Design review of an antibody Fv against a peptidase inhibitor I78 family protein

Target, a peptidase inhibitor I78 family protein from the Stutzerimonas stutzeri group (possibly one domain of it): MCDSQHVQHLLGRIATPQLLEQARELAGAQSARLLRPDQVVTLEYDSRRLNIHTDKNLKIQRLTCG

Starting Fv: VH: EVQLQQSGAELVRPGASVKLSCKASGYTTTDIMFHWVKQTPVHGLEWIGAIYLGSGKTVYNQKFKGKATLTADISSTTAYMELRSLTSEDSAVYFCISRLLGSPVDYWGQGTTLTVSS VL: DIVMTQSPSSLAVSAGEKVTLSCKSSQSYLENDITYKLLAWYQQKPGLSPTLLIYWISNRYSGVPDRFTGSGSGTDFTLTITSVQAEDLAVYYCKQYGRGTTFGGGTKLEIK

Computed backbone of the complex, before any changes:
């Protein structure tokens, strides 16, 4: 399913459209979403989704499944 | 000046297996995704799967699971694809493609022609 | 999953003419404001490998002449070639890679 251990090496990189797609593939996720610091997101949990948390400059700070 | 050199043309019998190779030069990092694509006149370009050189993690198009196996050698920056249980439907030109993580720019090898003949 | 349909399947034009090639996805693969850009165009000249022309819908790859322009949104994408030249003889493919990876069937461009 989604396994964020496969993508931890992406911490600190800039989240481009290409990197988002590649991170989804490497994590084995069905979808990915980009979460910026001021972004309002839904609270639902999806075990097949990769969450890519960035700072305001799109630098990746955390990668989780859910 | 990234360049990909694929192994030479193959003529094989049905039921056999073949292992194709793709060596990349010009990279200074192992942050490389290798992709494989099949080209036939009937189906055009079909994505087979990808392998991340840095970890060996693979992703497959479901259509090609059981047919294709992707491996890589990090020290030589070489990707491999083994195709098993060959039939005439596997006759095609196979391309390898490399792309750095996060980059939209890809590079294509010259293609390897596989002919499966009874 | 996502089918990419290119049209026309082939066309022939005189040098100097403008052509517009269409690529349509069977459904929107846009989940957020960043993945909608994952569409590329490739040129494959006879006997050669595909080469990248356009990435992220409209960004020309280095060395690609200004006469090649990509555009589109939603499910509808286009490659426009202004003032076609003899060297543009090729098959042109679109590729989406926002949800899996799928190529269009290609458009063959001939110069008469």
């Amino acid at each position: 399913m989604c396994d964020s251990q496969h993508v931890q090496h992406l911490l600190g990189r800039i989240a481009t459209p290409q990197l988002l797609e590649q991170a989804r593939e490497l994590a084995g996720a069905q979808s990915a979403r980009l979460l910026r610091p001021d972004q309002v997101v839904t609270l639902e949990y999806d075990s097949r989704r990769l969450n890519i948390h960035t700072d305001k400059n799109l630098k990746i700070q955390r990668l989780t499944c859910g | 000046e990234v360049q990909l050199q694929q192994s030479g043309a193959e003529l094989v019998r049905p039921g056999a297996s073949v292992k194709l190779s793709c060596k990349a030069s010009g990279y200074t990092t192992t942050d490389i995704m290798f992709h494989w694509v099949k080209q036939t006149p009937v189906h055009g370009l079909e994505w087979i799967g990808a392998i991340y050189l840095g970890s060996g993690k693979t992703v497959y198009n479901q259509k090609f699971k059981g047919k294709a196996t992707l491996t890589a050698d990090i020290s030589s920056t070489t990707a491999y694809m083994e195709l098993r249980s060959l039939t005439s439907e596997d006759s095609a030109v196979y391309f390898c493609i490399s792309r750095l993580l996060g980059s939209p720019v890809d590079y294509w090898g010259q293609g390897t022609t596989l002919t499966v003949s009874s | 999953d996502i089918v990419m349909t290119q049209s026309p399947s082939s066309l022939a034009v005189s040098a100097g003419e403008k052509v517009t090639l269409s690529c349509k996805s069977s459904q929107s693969y846009l989940e957020n404001d960043i993945t909608y850009k994952l569409l590329a165009w490739y040129q494959q000249k006879p006997g050669l490998s595909p080469t990248l022309l356009i990435y992220w819908i409209s960004n020309r790859y280095s060395g690609v002449p200004d006469r090649f322009t990509g555009s589109g949104s939603g499910t509808d994408f286009t490659l426009t070639i202004t003032s076609v030249q003899a060297e543009d003889l090729a098959v042109y493919y679109c590729k989406q890679y926002g949800r899996g990876t799928t190529f269009g069937g290609g458009t063959k461009l001939e110069i008469k």

The site was largely helical, covering the target's Pro17 to Leu26, His6, His9 and Leu10, with nearby loop and strand residues such as Arg13 and Thr16. Antibody residues are marked VH or VL and numbered sequentially along each chain; unmarked residues belong to the target. All structures and binding effects here were model predictions, and experiments might show otherwise. Each variant was made from, and compared with, the best design so far, called the reference.

Variant 1. VL N32I and K37N in CDR-L1, with VL Y97W in CDR-L3, were predicted to be harmful. VL Tyr97 had packed against Gln18 and hydrogen-bonded to it, while VL Asn32 only grazed the target and VL Lys37 had no stable partner. Tryptophan is bulkier and lacks tyrosine's hydroxyl, but the variant could not be placed reliably, and no single replacement could be blamed.

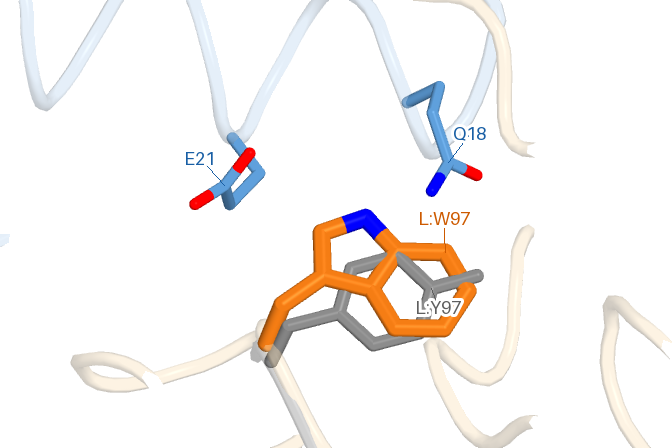
VL Y97W beside Gln18 and Glu21, overlaid on the reference pose, with the old side chain gray, the new one orange and target residues blue. In every panel, a dashed line is a polar contact in that particular model; the text follows the consensus of the predictions, so the two can differ.

Variant 2. VH G102Y, in CDR-H3, was expected to reduce affinity. The glycine's backbone had hydrogen-bonded to Thr16 and Gln22, and with tyrosine no dependable pose emerged. Such a close backbone approach probably left little room for a side chain.

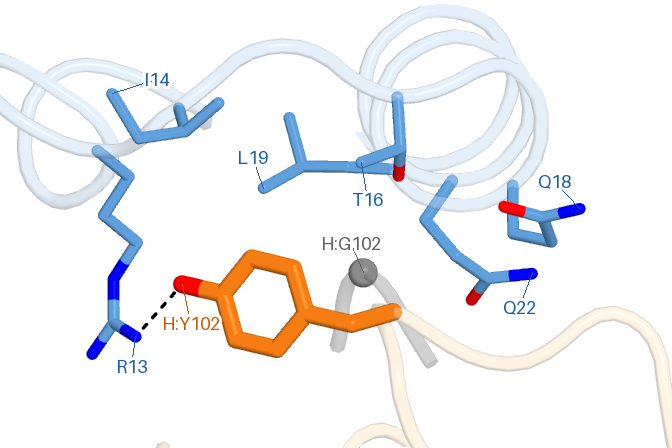
VH G102Y overlaid on the reference pose, with Arg13, Thr16, Gln18, Leu19 and Gln22.

Variant 3. VL G98D, in CDR-L3, was predicted to be helpful, and this variant became the reference. The glycine had made no lasting contact. The aspartate lay near the similarly charged Glu21, and VH Leu101 lost its packing on Leu26, so the contacts did not explain the gain.

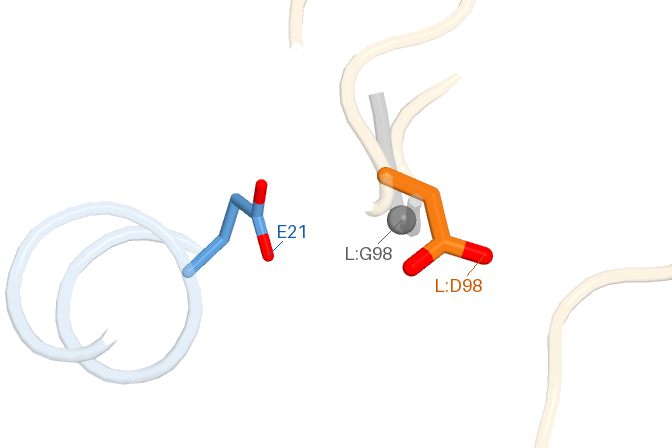
VL G98D near Glu21.

Variant 4. VH M33Y, in CDR-H1, was expected to reduce affinity. The methionine had packed on Leu26; the tyrosine kept that contact and added Gln22, while VH Leu101 reached Leu19. The extra packing gave no clear reason for the loss.

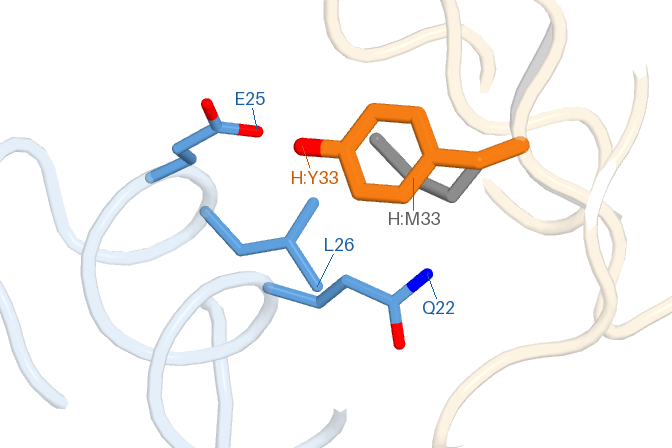
VH M33Y with Gln22, Glu25 and Leu26.

Variant 5. Pairing VH M33Y with VL Y97G was predicted to be harmful. In the reference, VL Tyr97 packed on Glu21 and hydrogen-bonded to Glu25, and glycine did neither. VH Tyr33 lay against Gln22 in place of Leu26, while VH Leu101 gained Leu10 and Leu19. That added hydrophobic contact apparently did not offset the losses.

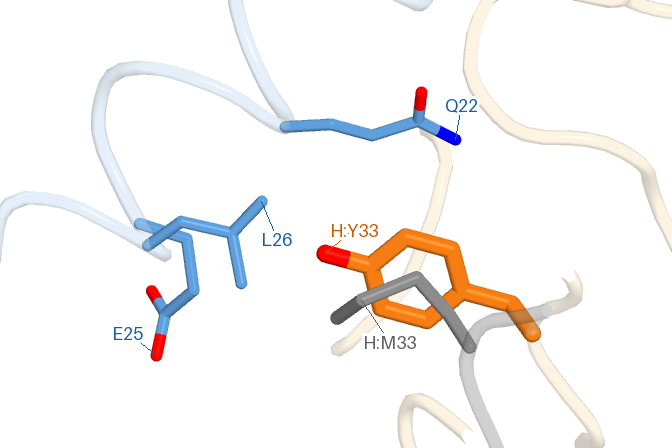
VH M33Y, in the variant also carrying VL Y97G, with Gln22, Glu25 and Leu26.

Variant 6. VH G54P, in CDR-H2, was predicted to be harmless, with about the same expected affinity, and was not kept. Neither residue held a contact with the target, and the loop seemed to tolerate proline's stiffer backbone.

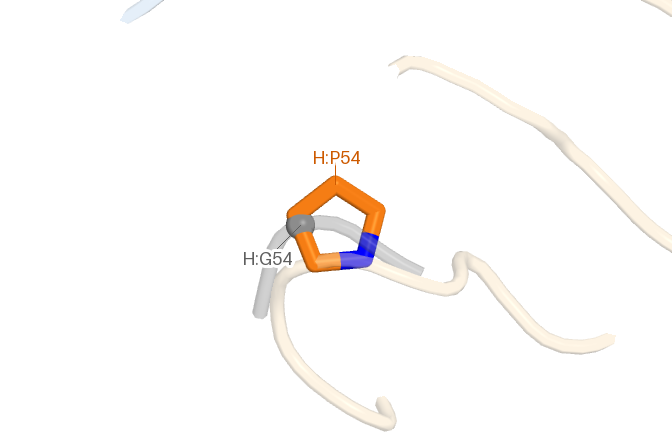
VH G54P, with no target residue close enough to be drawn.

Variant 7. VH L101I in CDR-H3, with VL N32L and Y97H, was expected to reduce affinity sharply. VH Leu101 had packed on Gln22, VL Asn32 had brushed Leu34, and VL Tyr97 had engaged Glu21 and Glu25. Isoleucine branches nearer the backbone than leucine and histidine is shorter than tyrosine, so either might have spoiled the fit, but there was no trustworthy pose to inspect.

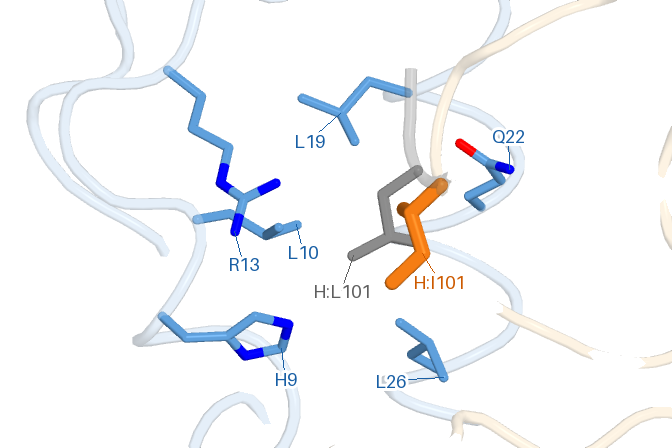
VH L101I overlaid on the reference pose, with His9, Leu10, Arg13, Leu19, Gln22 and Leu26.

Variant 8. Together, VH M33Y, VH S55K in CDR-H2 and VL R99L in CDR-L3 were expected to enhance affinity, and all three were carried forward. VH Lys55 hydrogen-bonded to the backbone of His6 and packed on His9, where serine had been idle. VL Leu99 preserved the arginine's backbone hydrogen bond to Glu21 and added packing on Glu21, Gln22 and Glu25, whose aliphatic stems can support a hydrophobic neighbor. VH Tyr33 again traded Leu26 for Gln22. Elsewhere, VH Lys57 bonded to the backbone of Glu25, and VH Leu101 gained Arg13 and Leu19. Since VH M33Y alone had been unfavorable, the benefit probably depended on one or both of its companions.

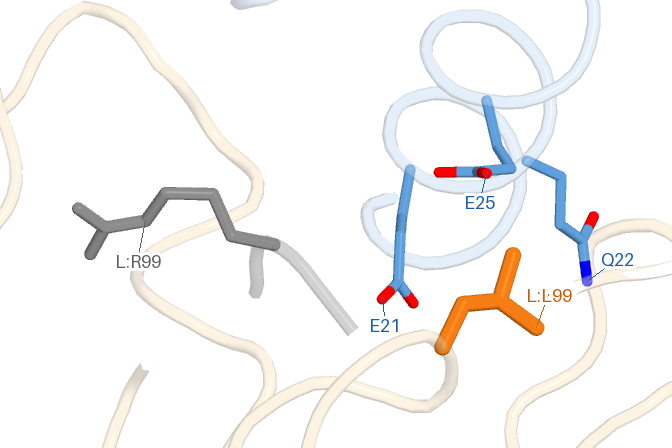
VL R99L with Glu21, Gln22 and Glu25, the old binder overlaid on the new pose.

Variant 9. VH G102N with VL T35G, in CDR-L1, was predicted to be very harmful. The replacements put a side chain on the glycine that bonded to Thr16 and Gln22, and removed one that packed on Leu20 and Glu21. No reliable complex was obtained. Crowding at VH 102 would fit both this result and variant 2, though losing the threonine may also have mattered.

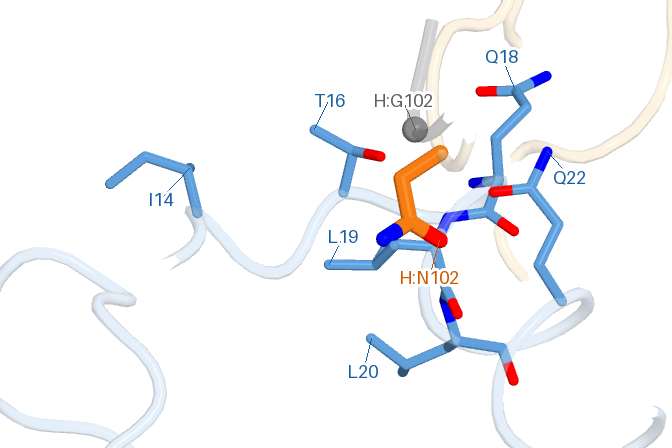
VH G102N overlaid on the reference pose, with Ile14, Thr16, Gln18, Leu19, Leu20 and Gln22.

Variant 10. VH R99S, in CDR-H3, with VL Y97G was predicted to be helpful, giving a new reference. VH Arg99, originally salt-bridged to Glu21, by now only grazed Gln18, and serine made no stable contact. VL Tyr97 only skimmed Glu21, as did the glycine. VL Tyr29 gained packing and a hydrogen bond with Glu21, and VH Lys57 packed on Glu25, although the packing of VL Thr35 on Glu21 and of VL Trp56 on Gln18 was lost. Trimming two underused side chains may have let their neighbors settle. Unlike in variant 5, VL Tyr97 had little to give up.

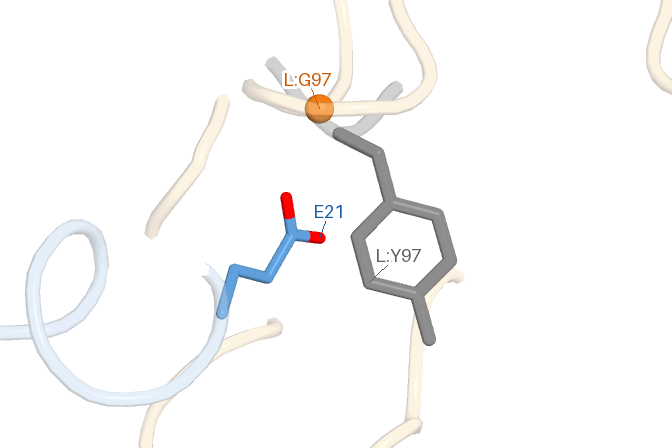
VL Y97G beside Glu21.

Variant 11. A large drop in affinity was expected from VH P104A in CDR-H3, VL L38Y in CDR-L1 and VL D98V. VL Leu38 had packed on Pro17, Gln18 and Glu21, whereas tyrosine found no steady partner. VL Asp98 had packed on Gln18 and hydrogen-bonded to Gln22; valine, unable to make side-chain hydrogen bonds, packed on Glu21 and Gln22, and the backbone bond moved from Glu21 to Glu25. VH Ala104 pressed on Gln18, which proline had only brushed. The pose shifted, and despite new bonds elsewhere, VH Tyr52 lost His9 and Leu26 and VH Lys55 lost His6. The damage was thus spread across both chains.

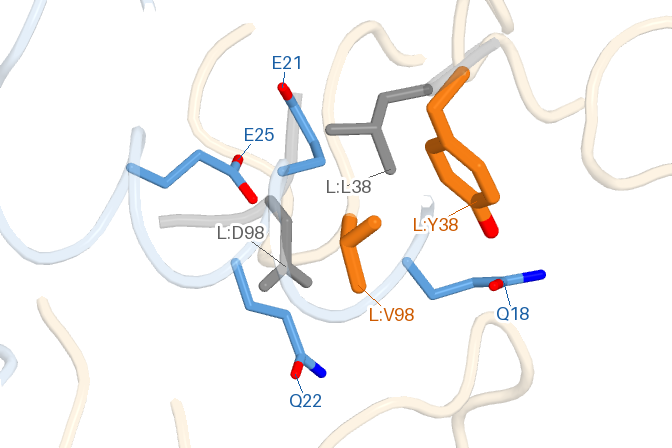
VL D98V and L38Y with Gln18, Glu21, Gln22 and Glu25, the old binder overlaid on the new pose.

Variant 12. VL I34V in CDR-L1, W56F in CDR-L2 and G97S were predicted to be strongly harmful. VL Ile34 had covered Thr16, Pro17, Leu20 and Leu34. VL Trp56 had packed on Thr16 and Pro17 and hydrogen-bonded to Gln18, while VL Gly97 scarcely met Glu21. The variant's placement was too uncertain to read, but valine and phenylalanine both offer less hydrophobic surface, and phenylalanine lacks the indole's hydrogen-bond donor.

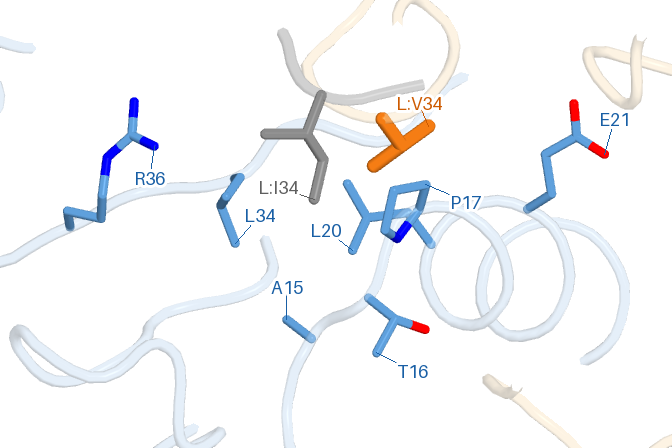
VL I34V overlaid on the reference pose, with Thr16, Pro17, Leu20, Glu21, Leu34 and Arg36.

Variant 13. VH P104N with VL E31Y, in CDR-L1, was expected to reduce affinity greatly. VL Glu31 had formed a salt bridge with Arg24, despite lying near Glu21; the uncharged tyrosine packed on Pro17 and Leu20 instead. VH 104 stayed marginal, grazing Ile14 in place of Gln18. The Fv shifted, gaining contacts through CDR-H1 but losing the same CDR-H2 contacts as in variant 11. Losing the salt bridge was one plausible cause, and losing VH Pro104, replaced in both variants, was another.

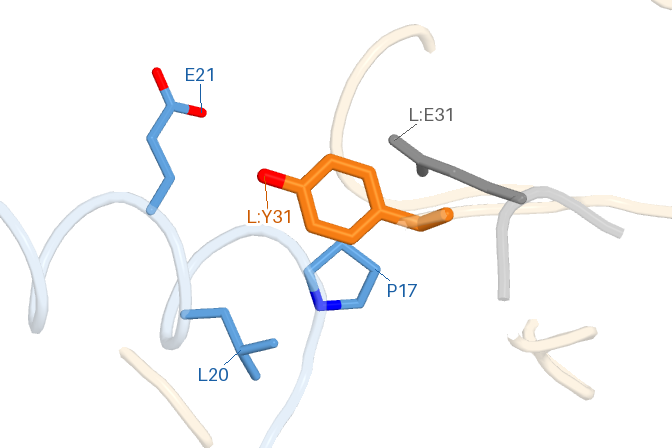
VL E31Y with Pro17, Leu20 and Glu21, the old binder overlaid on the new pose.

Variant 14. On its own, VH Y33L was predicted to be harmful. Leucine still packed on Gln22, but its neighbors rearranged. VH Tyr52 gave up its hydrogen bond to His9 and engaged Gln22, VH Lys55 exchanged His6 for Leu26, and VH Leu101 lost Leu10. In this background, the aromatic ring may have helped hold those residues in place.

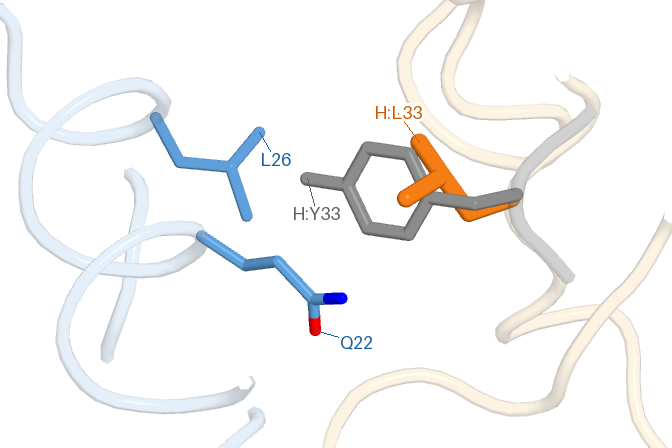
VH Y33L with Gln22 and Leu26.

Variant 15. VL W56I with VL G97S was expected to reduce affinity severely. The Fv adopted a different pose, in which VL Ile56 met Ile14 and Asn57 in place of Thr16, Pro17 and Gln18, and VL Ser97 had no stable contact. As in variant 12, this suggested that the indole mattered, but both variants also carried VL G97S, so the effects could not be separated.

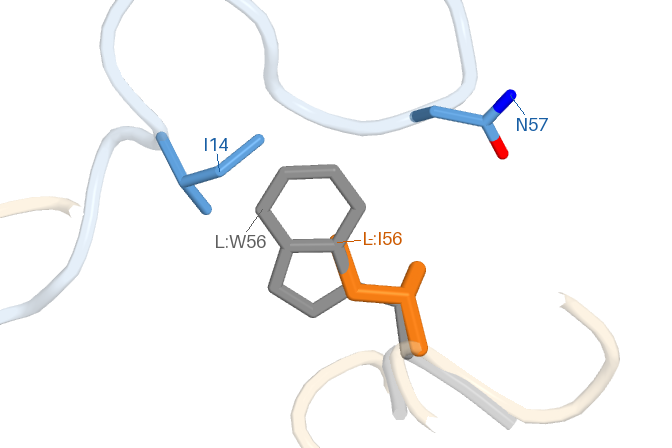
VL W56I with Ile14 and Asn57, the old binder overlaid on the new pose.

The best design overall was variant 10, carrying VH M33Y, S55K and R99S and VL Y97G, G98D and R99L. It was predicted to bind far better than the starting Fv, with a confidently modelled interface.

Final Fv: VH: EVQLQQSGAELVRPGASVKLSCKASGYTTTDIYFHWVKQTPVHGLEWIGAIYLGKGKTVYNQKFKGKATLTADISSTTAYMELRSLTSEDSAVYFCISSLLGSPVDYWGQGTTLTVSS VL: DIVMTQSPSSLAVSAGEKVTLSCKSSQSYLENDITYKLLAWYQQKPGLSPTLLIYWISNRYSGVPDRFTGSGSGTDFTLTITSVQAEDLAVYYCKQGDLGTTFGGGTKLEIK

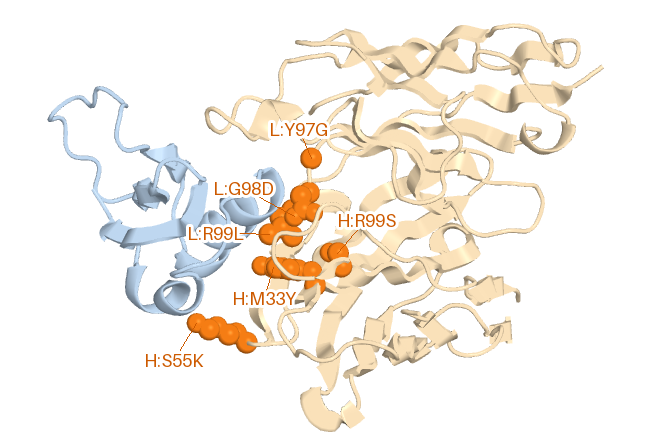
The whole final complex, with the target pale blue, the Fv pale orange and side chains that differ from the start as orange spheres.

On the VH side, the predictions favored glycine at 102, with its backbone against Thr16 and Gln22, and leucine at 101 among Leu10, Arg13, Leu19 and Gln22. The best design also had long, hydrogen-bonding side chains in CDR-H2: VH Tyr52 at His9, VH Lys55 at His6 and VH Lys57 at Glu25. At VH 33, tyrosine was preferred to leucine in the final background, although methionine had been better earlier.

On the VL side, the favored design surrounded Pro17 with hydrophobic bulk from VL Ile34, Leu38 and Trp56. Along the helix, VL Asp98 bonded to Gln22, VL Leu99 packed on Gln22 and Glu25, and VL Tyr29 bonded to Glu21. Acidic side chains met the target's arginines, with VH Asp31 at Arg13, VL Glu31 at Arg24 and VL Asp33 at Arg36. Small residues at VH 99 and VL 97 suited the model when introduced together, once the original contacts there had faded.

The predictions argued against adding a side chain at VH 102. Less directly, since these changes came only in combinations, they argued against shrinking VL Ile34 or Trp56, enlarging VL Leu38, removing the charge of VL Glu31 or replacing VH Pro104.